Scientist: The target is a bacterial BrnT family toxin: MRAISSIKWTEENVQHIARHGIRPEEVEEVCFNEDNVPFIRSGRENLHYVFGRTYSGRFLFVVAKFARHGEARVITARDMNTWEKNYFKKRGK

Our starting antibody Fv is: VH: EVQLVQSGAEVKKPGSSVKVSCKASGYTFTEYFMNWVRQAPGQGLEWMGEIVPYDGKTFYAQKFQGRVTITADKSTSTAYMELSSLRSEDTAVYYCARGREPWNPWTGFAYWGQGTTVTVSS VL: DIQMTQSPSSLSASVGDRVTITCRISENTDDELAWYQQKPGKAPKLLIYAAKYLEDGVPSRFSGSGSGTDFTLTISSLQPEDFATYYCQHTNSIGPTFGQGTKLEIK

The predicted pose of the binder on its target:
Amino acid sequence: MRAISSIKWTEENVQHIARHGIRPEEVEEVCFNEDNVPFIRSGRENLHYVFGRTYSGRFLFVVAKFARHGEARVITARDMNTWEKNYFKKRGK
Amino acid sequence: EVQLVQSGAEVKKPGSSVKVSCKASGYTFTEYFMNWVRQAPGQGLEWMGEIVPYDGKTFYAQKFQGRVTITADKSTSTAYMELSSLRSEDTAVYYCARGREPWNPWTGFAYWGQGTTVTVSS
Amino acid sequence: DIQMTQSPSSLSASVGDRVTITCRISENTDDELAWYQQKPGKAPKLLIYAAKYLEDGVPSRFSGSGSGTDFTLTISSLQPEDFATYYCQHTNSIGPTFGQGTKLEIK
Repeated sequence: MRAISSIKWTEENVQHIARHGIRPEEVEEVCFNEDNVPFIRSGRENLHYVFGRTYSGRFLFVVAKFARHGEARVITARDMNTWEKNYFKKRGK
Repeated sequence: EVQLVQSGAEVKKPGSSVKVSCKASGYTFTEYFMNWVRQAPGQGLEWMGEIVPYDGKTFYAQKFQGRVTITADKSTSTAYMELSSLRSEDTAVYYCARGREPWNPWTGFAYWGQGTTVTVSS
Repeated sequence: DIQMTQSPSSLSASVGDRVTITCRISENTDDELAWYQQKPGKAPKLLIYAAKYLEDGVPSRFSGSGSGTDFTLTISSLQPEDFATYYCQHTNSIGPTFGQGTKLEIK
């Protein structure tokens, strides 16, 4: 069973990630990627951090809160920095 | 340029409360964790808690649970730390500190306020 | 309980010396370790983040290494302005924890 089953999109969070040049379908690619499974790390304050790749190979860092039934509510998304890419690659080994 | 400017020194009696402010500028206040760290004279650094100003959610070190309240005012880009039921061992310099990356809590604190000395004496 | 131990707790060295300071953490980490320099009366200054990445503006004589449970801060050629106390920091699910500090005195 995937850790994330669906994403709740609102006008607010779509516009928020657009400021980082990211589309909802790219976040969905990261969250639902079967070939490059995302790494999910729980944070404090009910935050979850999703490290993953789009189908085109873009490295995204997604911040979300989880609700019932595996629904993710995206707070923000951005490209990974150098440390985050290396961290993600280590986790995939 | 990122700046964190804290309120001035305070002298307090045991049993009272202190509220220290930290005014942030030069960055998007809501996208970074804000932390509070204290240092008693001659001692090491002690993390007290954090706030995410985006939604005001806080997380406190167990030692301070019940005595510390951290808040943020998005309209003034100012964080606050209030410590209640003060004791002499709460005498310390109190710092606000911001994370290095947006929404990333793991890369340490890249920016620090100048510190606020709080002295608790009878 | 997470225990963080810096070694040594203090040391003296001469200008030009190579200095190493270690930080041992009682649990395996994801290399989420930072190093700070603090001079008397001043706020800490971030030197190294994520175990090995040099913070902007920090002189290249500072470097970080290690992984898992054992981490090292190295100053390759000690300068007079490096007199300070150094702290390591690890962050996990219960929040940031600082080491007890290492006081570096210049002879």

How does it sit?

Colleague: Structures and outcomes here are all computed from modelled interfaces, not measured. Numbering runs sequentially along each chain; H: and L: mark the antibody's heavy and light chains, and unprefixed residues are the target's. CDR-H3 lies across strand residues including Tyr49, Phe51 and Val63 and reaches helical Trp83, which CDR-L2 also touches. Acidic CDR-L1 side chains pair with Arg41, Lys90 and Arg91.

Scientist: What about L:D31E with L:S93D? L:Asp31 forms a salt bridge with Lys90, and L:Ser93 in CDR-L3 grazes Arg44.

Colleague: The predicted effect is positive, so this becomes the baseline. L:Glu31 keeps the bridge, and L:Asp93 only brushes Arg44. Longer reach or extra negative charge may suit this basic surface.

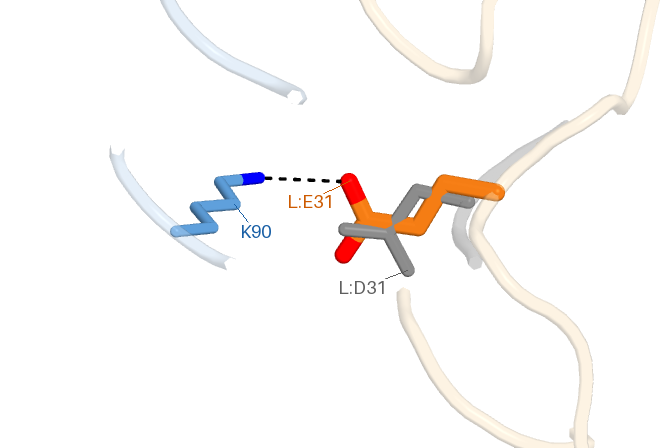
L:D31E beside Lys90, with old side chains gray, new ones orange and target residues blue. Here and below, any dashes link polar atoms that lie close in one sampled model; the discussion ignores those that don't recur across predictions.

Scientist: And H:F59D with L:Y53M? H:Phe59 in CDR-H2 rests on Arg44; L:Tyr53 in CDR-L2 lies against Trp83 and hydrogen-bonds to Asn86.

Colleague: That step is strongly disfavored by the calculation. The aspartate still meets Arg44, but the methionine hardly reaches Trp83 and loses the Asn86 bond. The pose shifts, costing contacts with Leu47 and Arg44. Either lost ring could be responsible.

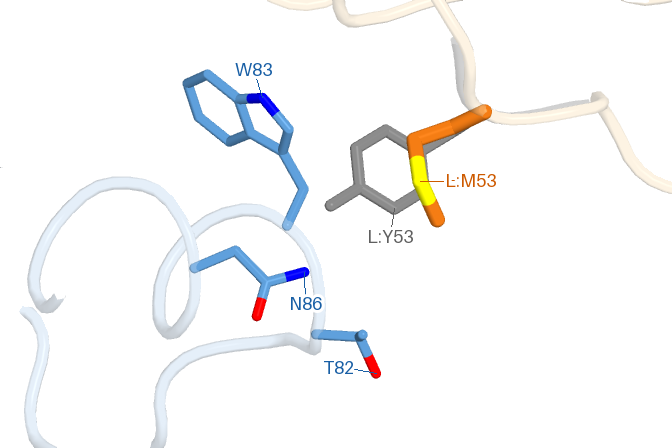
L:Y53M near Trp83 and Asn86.

Scientist: Take L:A50R and L:Y53G, where both original residues touch Trp83.

Colleague: They are predicted to be very harmful, and no reliable pose emerges. Glycine removes the ring and hydroxyl, while arginine adds positive charge near a basic surface; both are plausible liabilities.

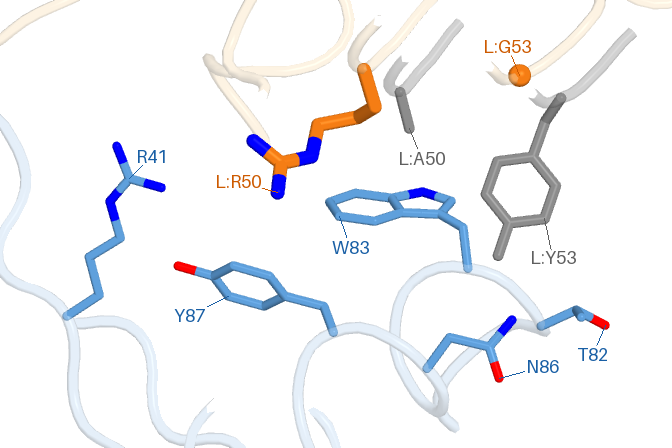
L:A50R and L:Y53G around Trp83, Asn86 and Tyr87.

Scientist: How about H:P102I, H:W103M and L:A50M? H:Pro102 bonds to Arg78 through its backbone, H:Trp103 covers Leu47, Val63, Ile75 and Thr76, and L:Ala50 meets Trp83.

Colleague: These are predicted to boost binding and join the baseline. H:Ile102 keeps the backbone bond and adds packing against Arg78. H:Met103 retains just Val63 and Thr76, and L:Met50 stays on Trp83. Elsewhere, H:Glu31 gains His16 and His20, and H:Glu101 bonds to Trp83. The loop may settle better, though no single swap can be credited.

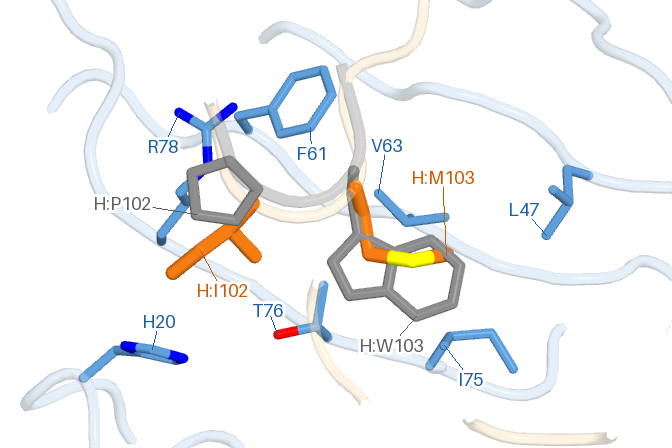
H:W103M and H:P102I near Val63, Thr76 and Arg78.

Scientist: Consider H:V52I, H:P105Y and H:W106F. H:Val52 skims Leu47, H:Pro105 sits on Tyr49, and H:Trp106 contacts Arg41, Tyr49, Phe51 and Trp83.

Colleague: The predicted effect is sharply negative. H:Ile52 changes little and H:Phe106 loses Phe51. H:Tyr105 adds hydrogen bonds to Arg41 and the Arg44 backbone, but H:Ile102 leaves Arg78 and H:Asn104 leaves Trp83. The tyrosine may gain its contacts by distorting the loop.

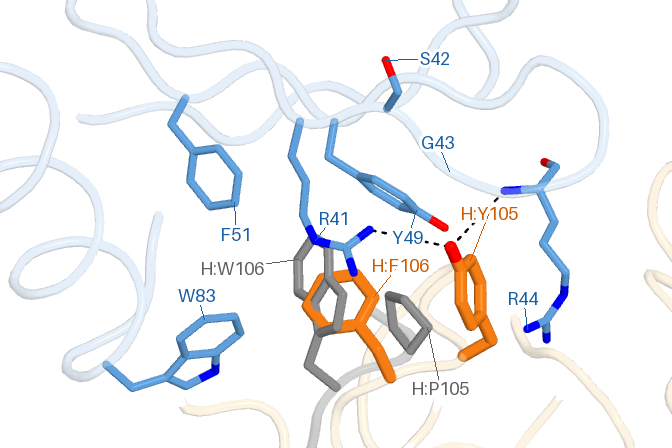
H:W106F and H:P105Y among Arg41, Arg44, Tyr49 and Phe51.

Scientist: What of H:E31G, H:E101K and L:E31S? H:Glu31 touches His16 and His20, and L:Glu31 pairs with Lys90. H:Glu101 bonds to Asn81 and Trp83 but lies near the like-charged Glu84.

Colleague: The calculation disfavors this heavily and finds no dependable pose. Removing three acids from a basic interface probably outweighs any relief near Glu84.

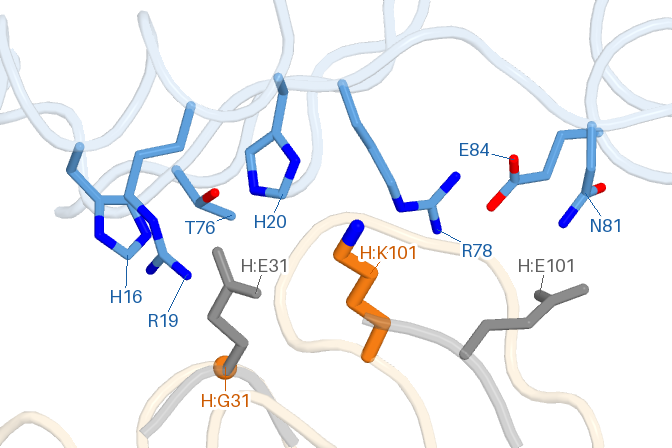
H:E101K and H:E31G laid onto the baseline pose, near His16, His20, Asn81 and Glu84.

Scientist: Suppose H:N104S accompanies H:P105Y. The asparagine touches Trp83 and bonds to Glu84, while the proline rests on Tyr49.

Colleague: That is predicted to diminish binding. The serine merely grazes Tyr49, and the tyrosine lies against Gly43 and Arg44. H:Ile102 again loses its backbone bond to Arg78, which casts suspicion on the shared tyrosine.

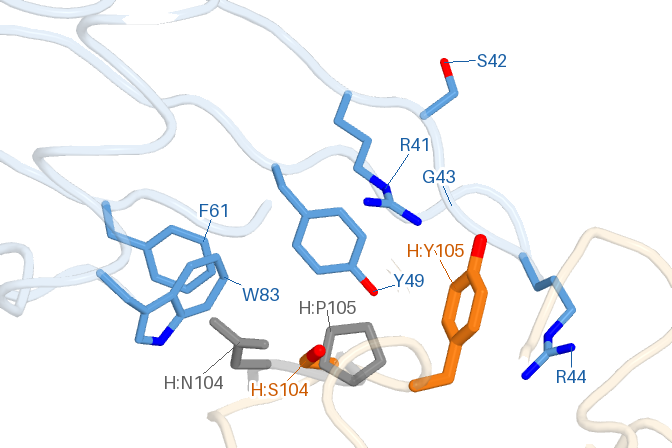
H:P105Y and H:N104S near Arg44, Tyr49 and Trp83.

Scientist: And H:E50D, L:K52Y and L:Y53L? H:Glu50 pairs with Arg44, L:Lys52 has no lasting contact, and L:Tyr53 holds Trp83 and Asn86.

Colleague: The step is predicted to be highly deleterious. The Arg44 bridge survives, and L:Tyr52 finds no steady partner. Leucine touches Trp83 but cannot bond to Asn86, and H:Trp106 loses Trp83. Hydrophobic packing alone may be insufficient at L:53.

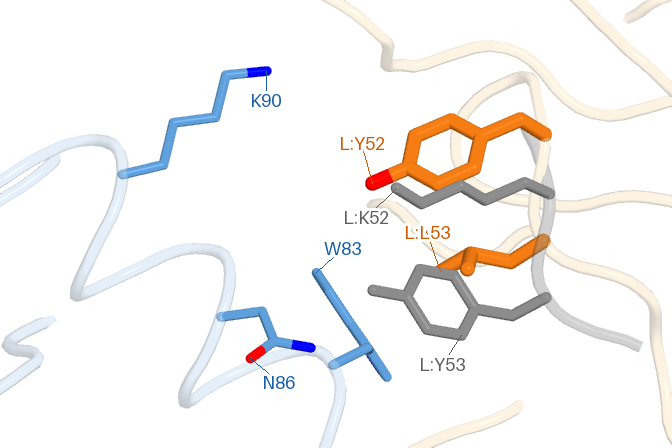
L:Y53L and L:K52Y near Trp83, Asn86 and Lys90.

Scientist: What if L:Y53L comes with L:D30A and L:Y49N? Besides those Trp83 and Asn86 contacts, L:Asp30 now brushes Tyr87, and framework L:Tyr49 leans on Trp83.

Colleague: The predicted effect is very negative, with no trustworthy pose. Taking two rings away from Trp83 probably dismantles its cradle, though the lost acid may contribute.

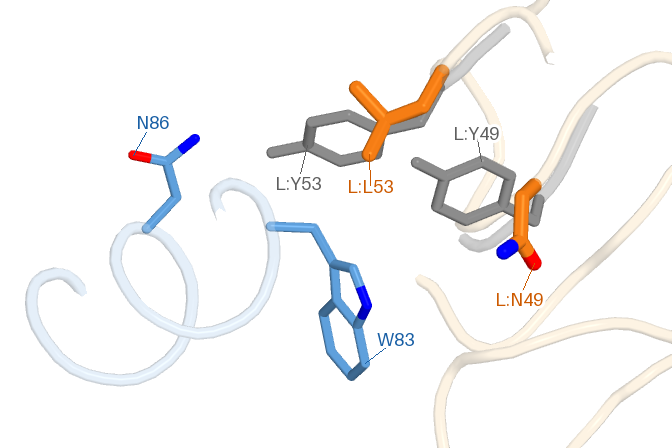
L:Y53L and L:Y49N laid onto the baseline pose, beside Trp83 and Asn86.

Scientist: How do H:E31D and H:W106F fare? The glutamate meets His16 and His20; the tryptophan meets Arg41, Tyr49, Phe51 and Trp83.

Colleague: They are predicted to be neutral, so the baseline stays. H:Asp31 trades the histidines for a salt bridge with Arg19. H:Phe106 loses only Phe51, while contacts with Phe61 and Tyr87 appear elsewhere. A smaller ring seems tolerable here.

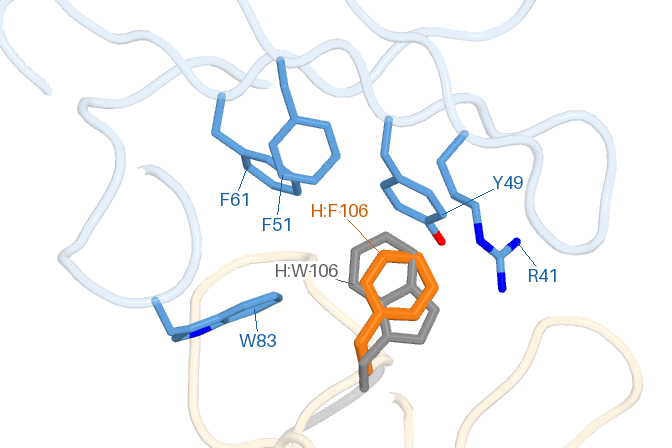
H:W106F among Arg41, Tyr49, Phe51, Phe61 and Trp83.

Scientist: Then H:P105Y with L:D30E, replacing the proline on Tyr49 and the aspartate that skims Tyr87?

Colleague: The calculation disfavors the pair. L:Glu30 reaches Arg91 and H:Tyr105 bonds to the Arg44 backbone, but the Arg78 backbone bond goes, as does H:Asn104's hold on Trp83 and Glu84. Loop distortion seems to outweigh the new bridge.

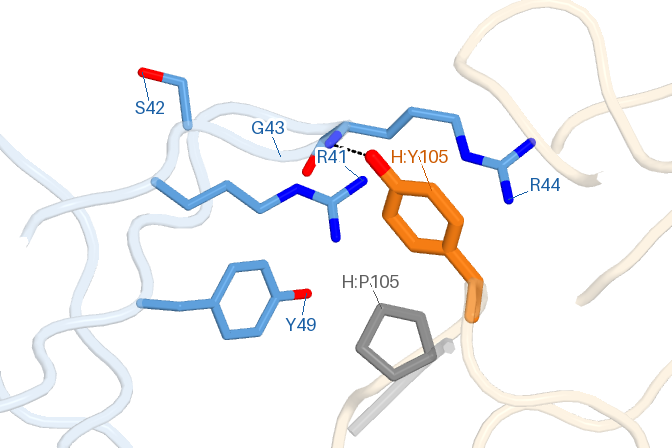
H:P105Y beside Gly43, Arg44 and Tyr49.

Scientist: What about H:W106Y, L:Y53R and L:D93E? H:Trp106 sits among Arg41 and the aromatics, L:Tyr53 engages Trp83 and Asn86, and L:Asp93 now bonds to Arg44 through its backbone.

Colleague: This is predicted to diminish binding severely, and the pose is unresolved. A hydroxyl among those rings or an arginine near the basic helix could be costly, but there are no contacts to settle it.

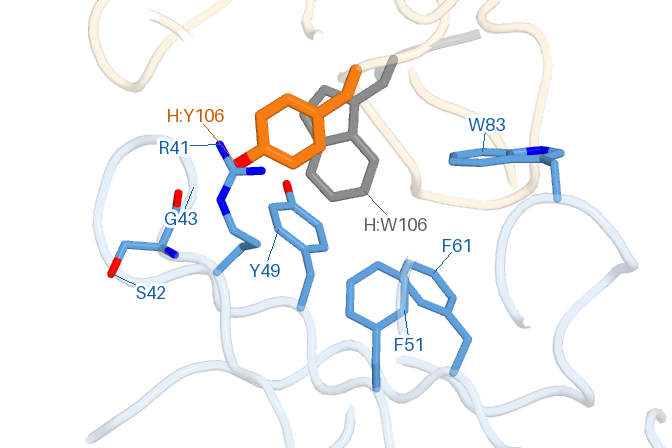
H:W106Y near Arg41, Tyr49, Phe51 and Trp83.

Scientist: And just H:P105Y with H:W106F? Both original residues touch Tyr49, and the tryptophan also meets Arg41, Phe51 and Trp83.

Colleague: They are predicted to be very harmful even without H:V52I. The tyrosine bonds to Arg41 and Arg44, while the phenylalanine loses Phe51 and neighboring residues lose bonds to Arg78 and Glu84. Every H:Tyr105 variant breaks that Arg78 bond, suggesting proline preserves a useful loop shape.

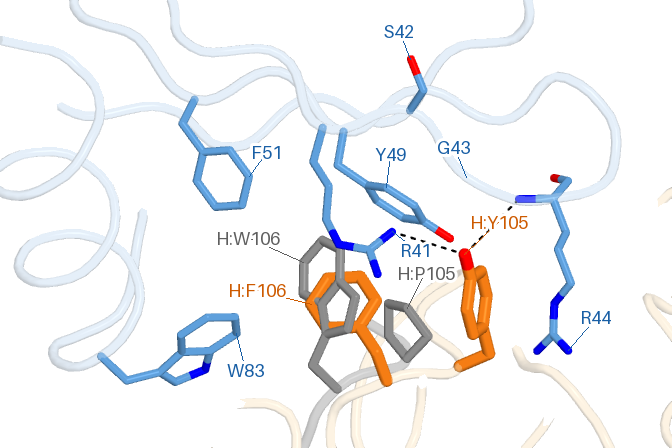
H:W106F and H:P105Y near Arg41, Arg44, Tyr49 and Trp83.

Scientist: Take H:N104S, H:W106F and L:D30E together. H:Asn104 holds Trp83 and Glu84, H:Trp106 lies against Arg41 and the aromatics, and L:Asp30 grazes Tyr87.

Colleague: The combination is predicted to be beneficial and becomes the baseline. H:Ser104 makes only light contacts, but H:Phe106 now reaches Arg41, Tyr49, Phe51, Phe61 and Trp83. L:Glu30 pairs with Arg91, L:Thr91 bonds to Arg44, and H:Phe59 gains Glu45. With proline retained, the smaller serine may let the ring seat more fully. Each swap also appears in a disfavored step, so context matters.

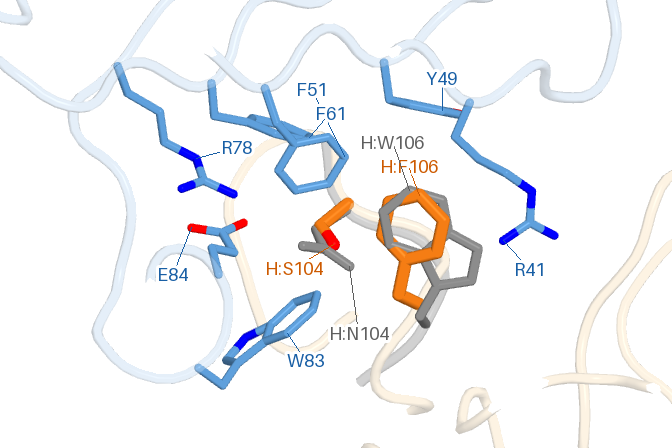
H:W106F and H:N104S among Tyr49, Phe51, Phe61, Trp83 and Glu84.

Scientist: What of H:E31D, H:F33Y and H:K57S? H:Glu31 now engages Arg19 and His20, H:Phe33 rests on Leu47, and H:Lys57 brushes Lys65.

Colleague: The predicted effect is negligible, and the baseline holds. H:Asp31 adds a hydrogen bond to His16, H:Tyr33 to Tyr49, and H:Ser57 to Lys65. However, H:Tyr54 loses its bond to Glu12 and L:Thr91 its bond to Arg44, so gains and losses may cancel.

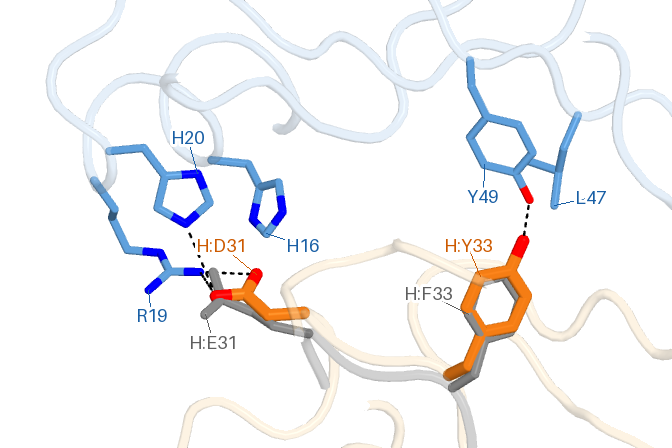
H:E31D and H:F33Y near His16, Arg19, His20, Leu47 and Tyr49.

Scientist: And H:F59M, H:S104G and L:M50W? H:Phe59 covers Arg44 and Glu45, H:Ser104 skims Phe61, Arg78, Trp83 and Glu84, and L:Met50 touches Trp83 and Tyr87.

Colleague: These are predicted to be strongly deleterious. H:Met59 keeps only Arg44, H:Gly104 bonds to Tyr49 through its backbone, and L:Trp50 retains both partners. Hydrogen bonds to Glu12 and Arg44 vanish, and H:Glu50 ends up near like-charged Glu45. Added bulk or a looser loop may disturb the fit.

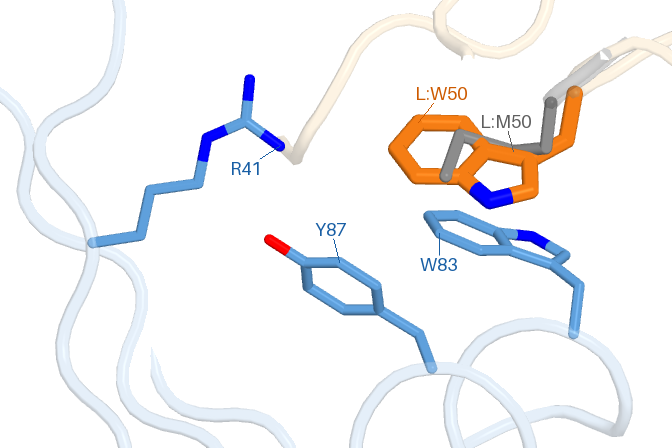
L:M50W near Arg41, Trp83 and Tyr87.

Scientist: Which design comes out best?

Colleague: The baseline carrying H:P102I, H:W103M, H:N104S, H:W106F, L:D30E, L:D31E, L:A50M and L:S93D. It is predicted to bind far better than the start, with a confidently modelled interface.

Its sequence is: VH: EVQLVQSGAEVKKPGSSVKVSCKASGYTFTEYFMNWVRQAPGQGLEWMGEIVPYDGKTFYAQKFQGRVTITADKSTSTAYMELSSLRSEDTAVYYCARGREIMSPFTGFAYWGQGTTVTVSS VL: DIQMTQSPSSLSASVGDRVTITCRISENTEEELAWYQQKPGKAPKLLIYMAKYLEDGVPSRFSGSGSGTDFTLTISSLQPEDFATYYCQHTNDIGPTFGQGTKLEIK

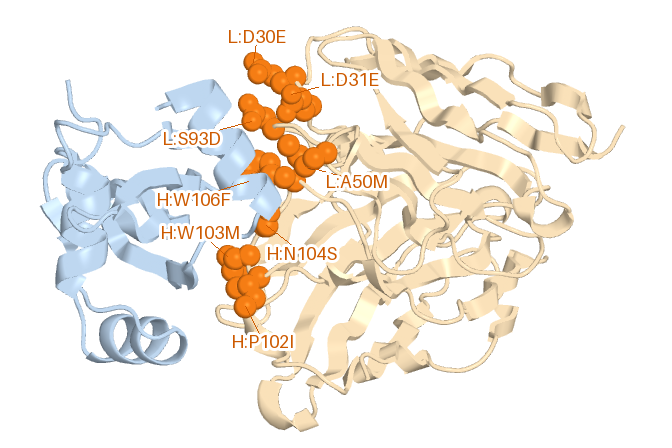
The whole final complex, with the target pale blue, the binder pale orange and changed side chains as orange spheres.

Scientist: So what does this target want?

Colleague: The predictions favor a hydrophobic center bordered by acids, though grouped swaps leave individual contributions uncertain. In CDR-H3, they favor isoleucine at H:102 against Arg78, methionine at H:103 over Val63 and Thr76, small serine at H:104, proline at H:105, and phenylalanine at H:106 among the target's aromatics. Trp83 is best surrounded by L:Tyr49, L:Met50 and L:Tyr53, whose hydroxyl can also reach Asn86, while H:Phe59 covers Arg44. Acids at L:30, L:31, L:32, H:31 and H:50 meet Arg91, Lys90, Arg41, Arg19 and Arg44, respectively.

The calculations argue against tyrosine at H:105 and against combinations that replace L:Tyr53 or H:Phe59, strip the acids or add positive charge. A new contact appears to help only when those already holding the loops survive.